Q: A tryptophan sits on one strand of the target site, among proline-bearing loops. The protein is a Defence against restriction A C-terminal domain-containing protein from Eubacteriales, possibly just one domain.

The target sequence is: MGFEDMRYYSTQRPITPGSFPKPEGNTIEQIVNFPAKTYVDEIWKQAWGYIDYEKPLSEKDASDYELTQGGAYH

The starting antibody Fv is: VH: QVQLQQSGPEVVKPGASVKMSCKASGYTVDNIFIHWVRQKPGQGLDWIGYILLNYGLTDYDEKFKGKATLTSDTSTSTAYMELSSLRSEDTAVYYCARSAQVEGLNTIIDYWGQGTLVTVSS VL: DIVMTQSPDSLAVSLGERVTMNCKSSQSLLIRGSKKSFLAWYQQKPGQSPKLLIYWASTRASGVPDRFSGSGSGTDFTLTISSVQAEDVAVYYCQQLYLGYTFGGGTKLEIK

Predicted complex (target, then binder):
Amino acid sequence: MGFEDMRYYSTQRPITPGSFPKPEGNTIEQIVNFPAKTYVDEIWKQAWGYIDYEKPLSEKDASDYELTQGGAYH
Amino acid sequence: QVQLQQSGPEVVKPGASVKMSCKASGYTVDNIFIHWVRQKPGQGLDWIGYILLNYGLTDYDEKFKGKATLTSDTSTSTAYMELSSLRSEDTAVYYCARSAQVEGLNTIIDYWGQGTLVTVSS
Amino acid sequence: DIVMTQSPDSLAVSLGERVTMNCKSSQSLLIRGSKKSFLAWYQQKPGQSPKLLIYWASTRASGVPDRFSGSGSGTDFTLTISSVQAEDVAVYYCQQLYLGYTFGGGTKLEIK
């Protein structure tokens, strides 16, 4: 489990300030929005973009913010 | 070039509602955010919320929930803001502004409309 | 919630002087992997709409004169005008774009 694989895709809206959790003890590594909603092979869904964390999110935080973890089907 | 044309000034009485417009033109991308910002006379800038113009997705600052309602009409590329139950302290200039994607990142507010003055007076 | 504090509230300088103004956030605005701080600066001249000057703390927006520069990272940010011109009379605002869209209270620049 590399920390660079803590990628979470937003499937319902672009990632904007306040649309993602910032749990204590975790760090946001990167935020990227796609130019348009894009099919993402690793989650088998379309997404608006992704956010990378240093550590995994809880299932509750991911669900509450409508984020899909990269590699969710693996 | 991106242009944001706002509707003209409004003078209304306390308790009324007002709906203002922001027409966007000169853009070529799907993900156009139209932000709304309030500036009371002689005061700073307060972010109200945004709407994703072509999708109708919205977000609001907590203090404006129930006060401001953001809508859009994709056929005319126009965003609207309705303010309800107006009081004298709502007298302000209301700006629309857009954010655009820069280098694969977004959330940079890079162009502002000319502002709509709303005066709430008895 | 992130609180944005600007200082000073106002200042008056002579033409050609160097001006520095500050913006402080209650939380870090740094995205660690990209090394970008999500902080913008705006200029609002009297009677006009705000205009973007600086984004990501230090990147000048298109068309902004070289005399404007931004610096800082994380929580402490500075806008510098190296040689003030008459047309620089304005209020300057910082804004965080990390956990919302909060503006600072502004710094008013006047010419003596």

How does the antibody sit?

A: All structures and binding effects here come from calculation, not experiment. The heavy chain (HC) meets target R13, P14, T16, N33 and W48, while the light chain (LC) reaches F20, K22 and T27 through Q30. Both touch P17. Numbering is sequential along each chain, and residues without HC or LC belong to the target.

Q: Up, down, or flat: predicted binding after HC L52→F and LC G33→R?

A: Up, and this becomes the parent sequence. HC F52 keeps leucine's contacts with P14 and W48, now through an aromatic ring. LC R33 retains a backbone hydrogen bond to E29, lies against E29 and Q30, and adds a salt bridge to D5. Either mutation could be responsible.

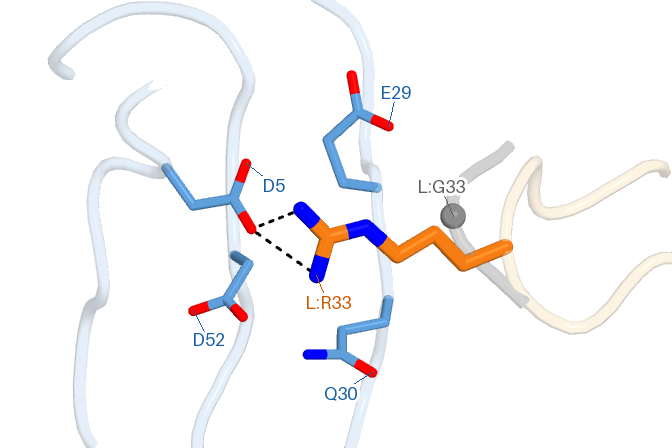
LC G33→R near D5, E29 and Q30, with the old side chain gray, the new one orange and target residues blue. Dashes in these pictures mark polar contacts in a single prediction; the text goes by what most predictions agree on, which may be fewer bonds.

Q: Would an HC Q101→L mutant beat the parent sequence?

A: Most likely, yes, so it is carried forward. In CDR-H3, glutamine hydrogen-bonds to N33. Leucine gives up that bond but nestles against P14, N33, P35 and W48, suggesting that this spot rewards nonpolar contact.

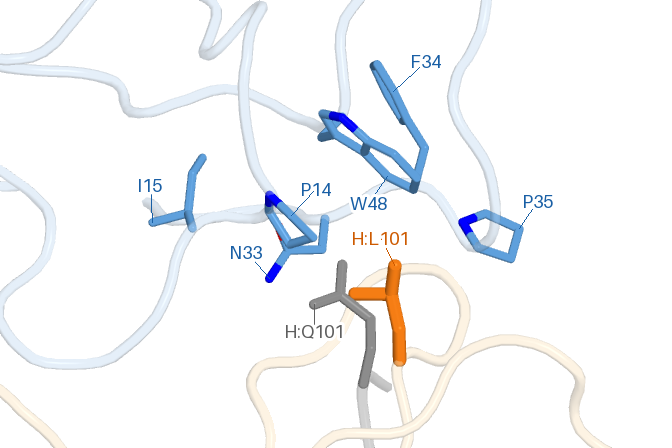
HC Q101→L among P14, N33, P35 and W48.

Q: If HC L101→H and LC L99→M were made, would binding suffer?

A: Yes, it is predicted to. HC H101 bonds to the F34 backbone but loses P35 and W48, possibly a poor trade. LC M99, in CDR-L3, touches F20 and K22 as leucine does.

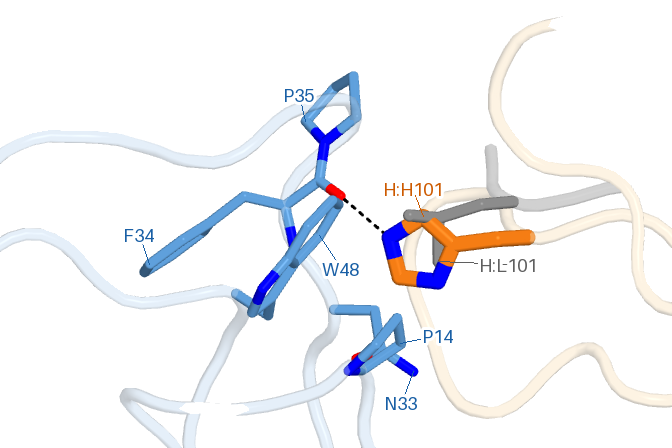
HC L101→H near P14, F34 and W48.

Q: What's the likely effect of HC V29→L, HC L101→E and HC N106→D?

A: Likely a large loss. No reliable pose emerges, so contacts cannot explain it. In the parent sequence, HC V29 makes no lasting contact and HC N106 only grazes the target. A charge beside P14 and W48 is one possible cause.

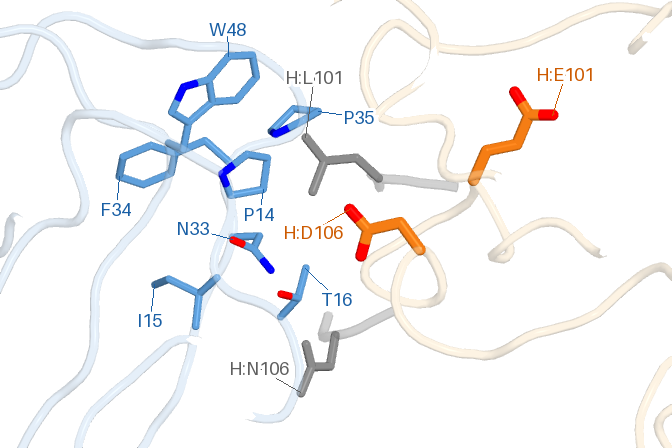
HC L101→E and HC N106→D overlaid on the earlier pose, near P14, N33 and W48.

Q: Is it correct that HC V102→I with HC G104→E outperforms the parent sequence?

A: No, predicted performance is on par, and neither is kept. HC V102 brushes N33 and P35, and HC G104 makes a backbone bond with N33. Neither replacement holds a contact, so those interactions appear dispensable.

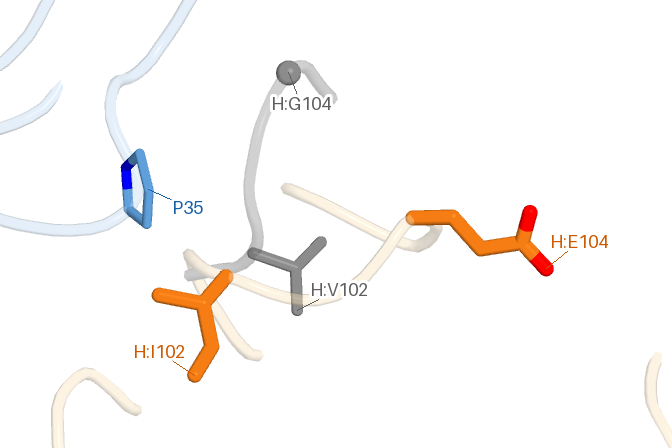
HC V102→I and HC G104→E near P35, with the old binder overlaid on the new pose.

Q: Does HC G104→E alone leave affinity intact?

A: Yes, modelled affinity is about the same, and the parent sequence stays. The glutamate only skims I31 and N33, but HC E103 takes over the backbone bond with N33, which may compensate.

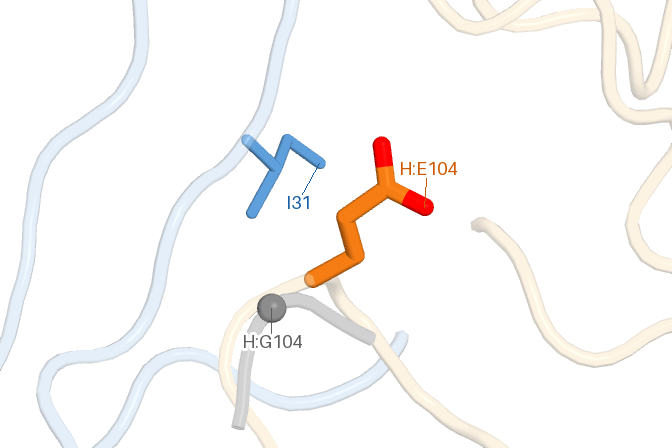
HC G104→E near I31, with the old binder overlaid on the new pose.

Q: Up, down, or flat after HC Y55→L and HC V102→N?

A: Down, by prediction. HC L55, in CDR-H2, still meets W48 but lacks tyrosine's broad ring, and HC N102 has no stable contact. Backbone bonds to R13, N33 and G18 also disappear.

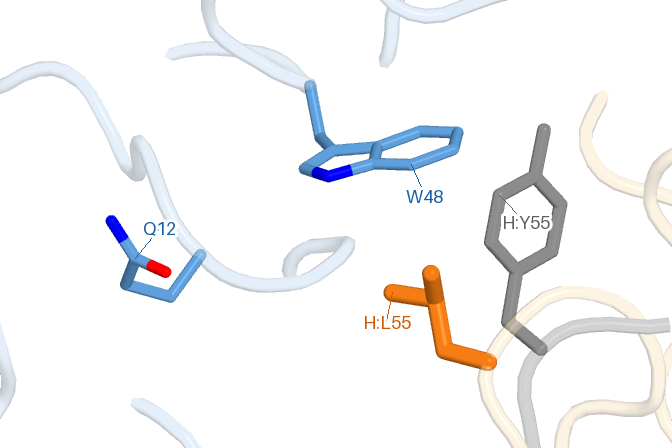
HC Y55→L beside Q12 and W48.

Q: Would a mutant with HC G56→D, HC G104→E and HC N106→P beat the parent sequence?

A: Most likely, yes, and it becomes the new parent sequence. HC P106 rests on T16, which asparagine hardly reaches, and HC L105 gains I15 and T16. HC E103 and HC E104 bond to N33 through their backbones, while HC D56, like glycine, stays clear. Proline may steady the loop, though no mutant isolates it.

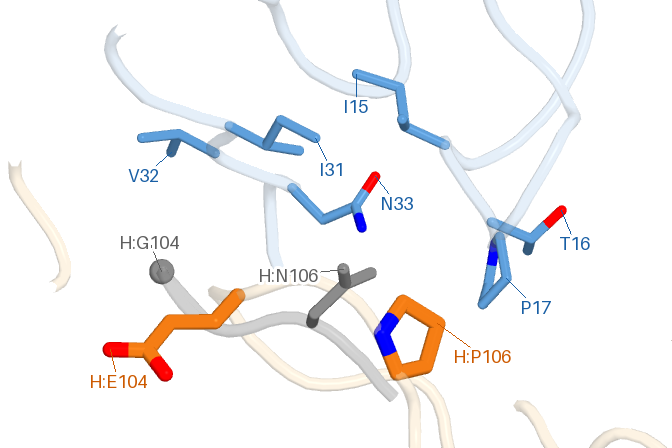
HC N106→P and HC G104→E near I15, T16 and N33.

Q: Would binding suffer with HC F52→I and HC P106→D?

A: Yes, a decline is expected. HC I52 keeps P14 but misses W48. HC D106 trades T16 for a hydrogen bond to N33, and HC L105 slips off I15 and T16. The new bond seems not to repay the lost packing.

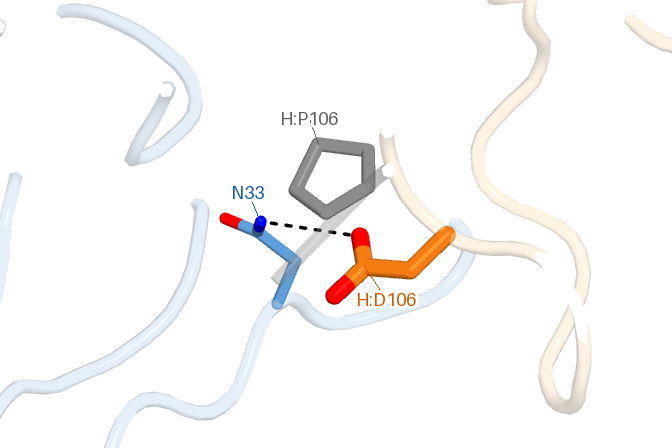
HC P106→D beside N33, with the old binder overlaid on the new pose.

Q: What's the likely effect of HC F52→L, HC P106→G and LC L99→I?

A: Likely a large loss in binding. HC L52 now reaches only P14, flexible HC G106 lets go of T16, and LC I99 keeps K22 but loses F20. Packing thins in separate places, so the blame cannot be assigned.

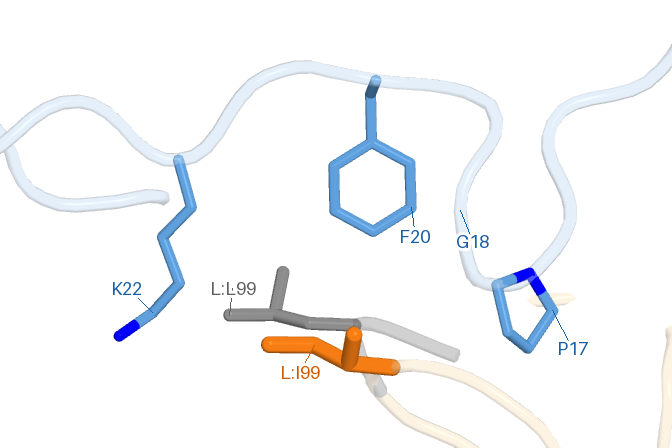
LC L99→I near F20 and K22.

Q: Is it correct that HC L57→F with HC L101→I outperforms the parent sequence?

A: No, it is predicted to underperform. HC F57 extends leucine's R13 contact to P14 and W48, while HC I101 keeps P14 and W48 but loses N33. Isoleucine's branching may fit less well, but the contacts don't settle it.

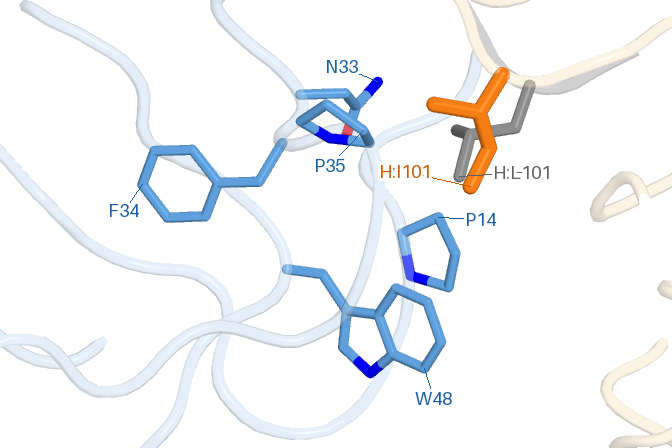
HC L101→I among P14, N33 and W48.

Q: Do HC L101→P, LC L99→F and LC Y101→D leave affinity intact?

A: No, computed affinity drops sharply. HC P101 retains only P14, LC F99 loses F20, and LC D101 scarcely reaches P17, which tyrosine covers. HC L105 also leaves I15, T16 and P17, and LC R33 approaches the like-charged R7.

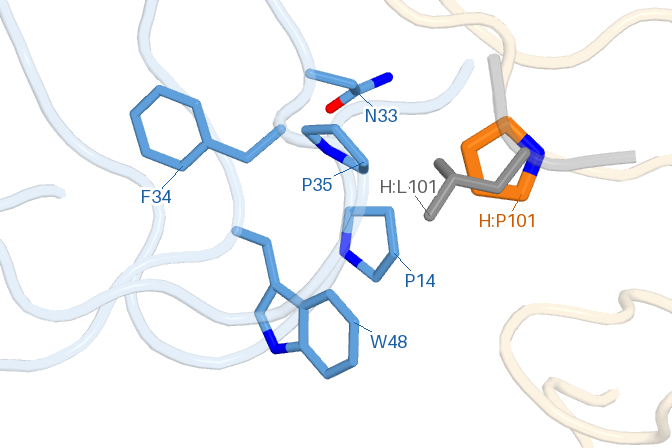
HC L101→P near P14, N33 and W48.

Q: Up, down, or flat after HC F52→Y, HC L101→K and LC L97→V?

A: Down, in the prediction. HC Y52 preserves the P14 and W48 contacts, and LC V97 grazes P17 as before. HC K101 exchanges N33 and W48 for bonds to the F34 and P35 backbone, making it the likeliest culprit.

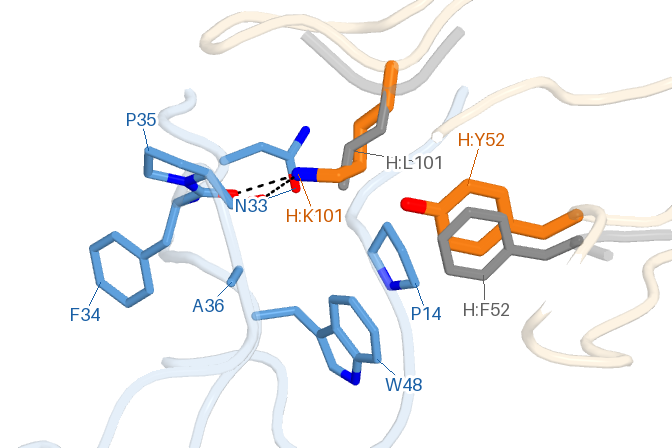
HC L101→K and HC F52→Y near P14, F34, P35 and W48.

Q: Would HC F52→N beat the parent sequence?

A: Probably not; it is predicted to fall far short. The small, polar asparagine holds neither P14 nor W48, and HC L101 loses W48 too. This lone mutation suggests that a large nonpolar side chain here supports the surrounding interface.

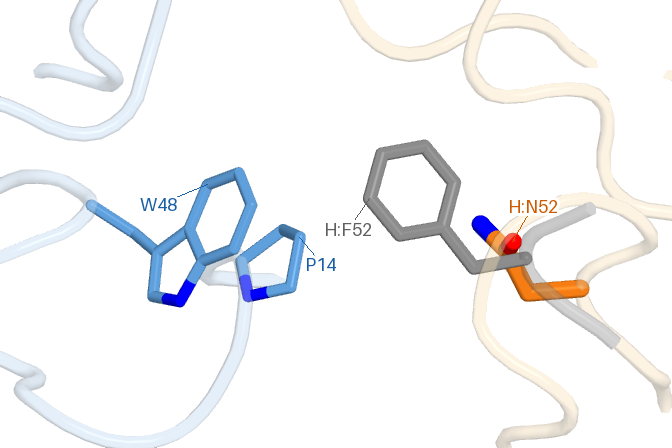
HC F52→N beside P14 and W48.

Q: If LC S34→N were made, would binding suffer?

A: No, it is expected to hold steady, and the mutation is not kept. In CDR-L1, serine brushes E29, whereas asparagine hydrogen-bonds to the I31 backbone. That bond may merely replace one with water.

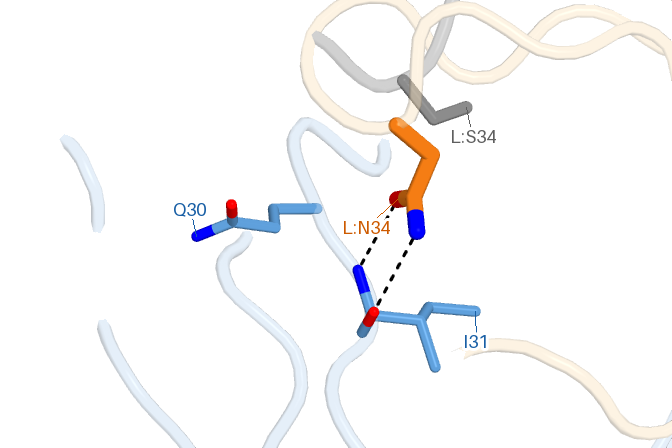
LC S34→N near Q30 and I31.

Q: What's the likely effect of HC L101→N and HC P106→L?

A: Likely a large loss. HC N101 bonds to N33 and the F34 backbone but abandons P14 and W48. HC L106 meets I31 instead of T16, and HC L105 comes away from I15, T16 and P17. Again, polar bonds seem a poor substitute for packing.

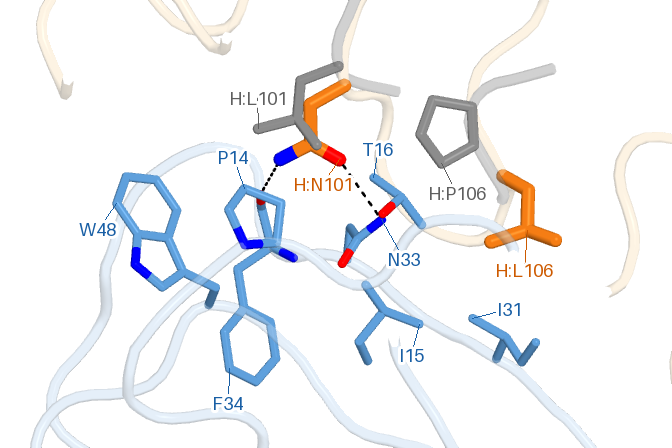
HC L101→N and HC P106→L near P14, T16, I31, N33 and W48.

Q: Which design is best overall?

A: The one carrying HC L52→F, HC G56→D, HC Q101→L, HC G104→E, HC N106→P and LC G33→R. Its interface is confidently modelled, and its predicted binding is far better than the start's.

Its sequence is: VH: QVQLQQSGPEVVKPGASVKMSCKASGYTVDNIFIHWVRQKPGQGLDWIGYIFLNYDLTDYDEKFKGKATLTSDTSTSTAYMELSSLRSEDTAVYYCARSALVEELPTIIDYWGQGTLVTVSS VL: DIVMTQSPDSLAVSLGERVTMNCKSSQSLLIRRSKKSFLAWYQQKPGQSPKLLIYWASTRASGVPDRFSGSGSGTDFTLTISSVQAEDVAVYYCQQLYLGYTFGGGTKLEIK

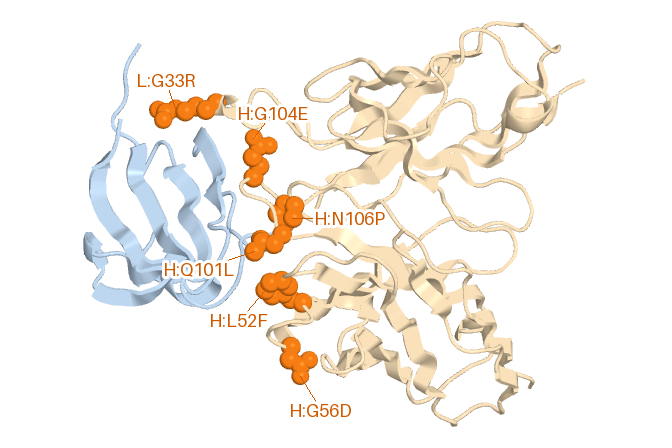
The final complex, with the target pale blue, the binder pale orange and side chains that differ from the start as orange spheres.

Q: What does this target want from a binder?

A: The predictions favor nonpolar cover over P14 and W48, best supplied by HC F52 and HC L101, with HC Y55 alongside. These have the clearest support from single mutations, apart from HC Y55, which changes only in company. With less certainty, they favor HC P106 and HC L105 against the I15 to P17 loop, LC Y101 on P17, LC L99 on F20 and K22, and positive LC R32 and LC R33 facing E29 and D5.

HC 104 and LC 34 tolerate the substitutions tried. The predictions argue against small polar residues at HC 52, polar or charged ones at HC 101, and giving up close packing for an extra hydrogen bond.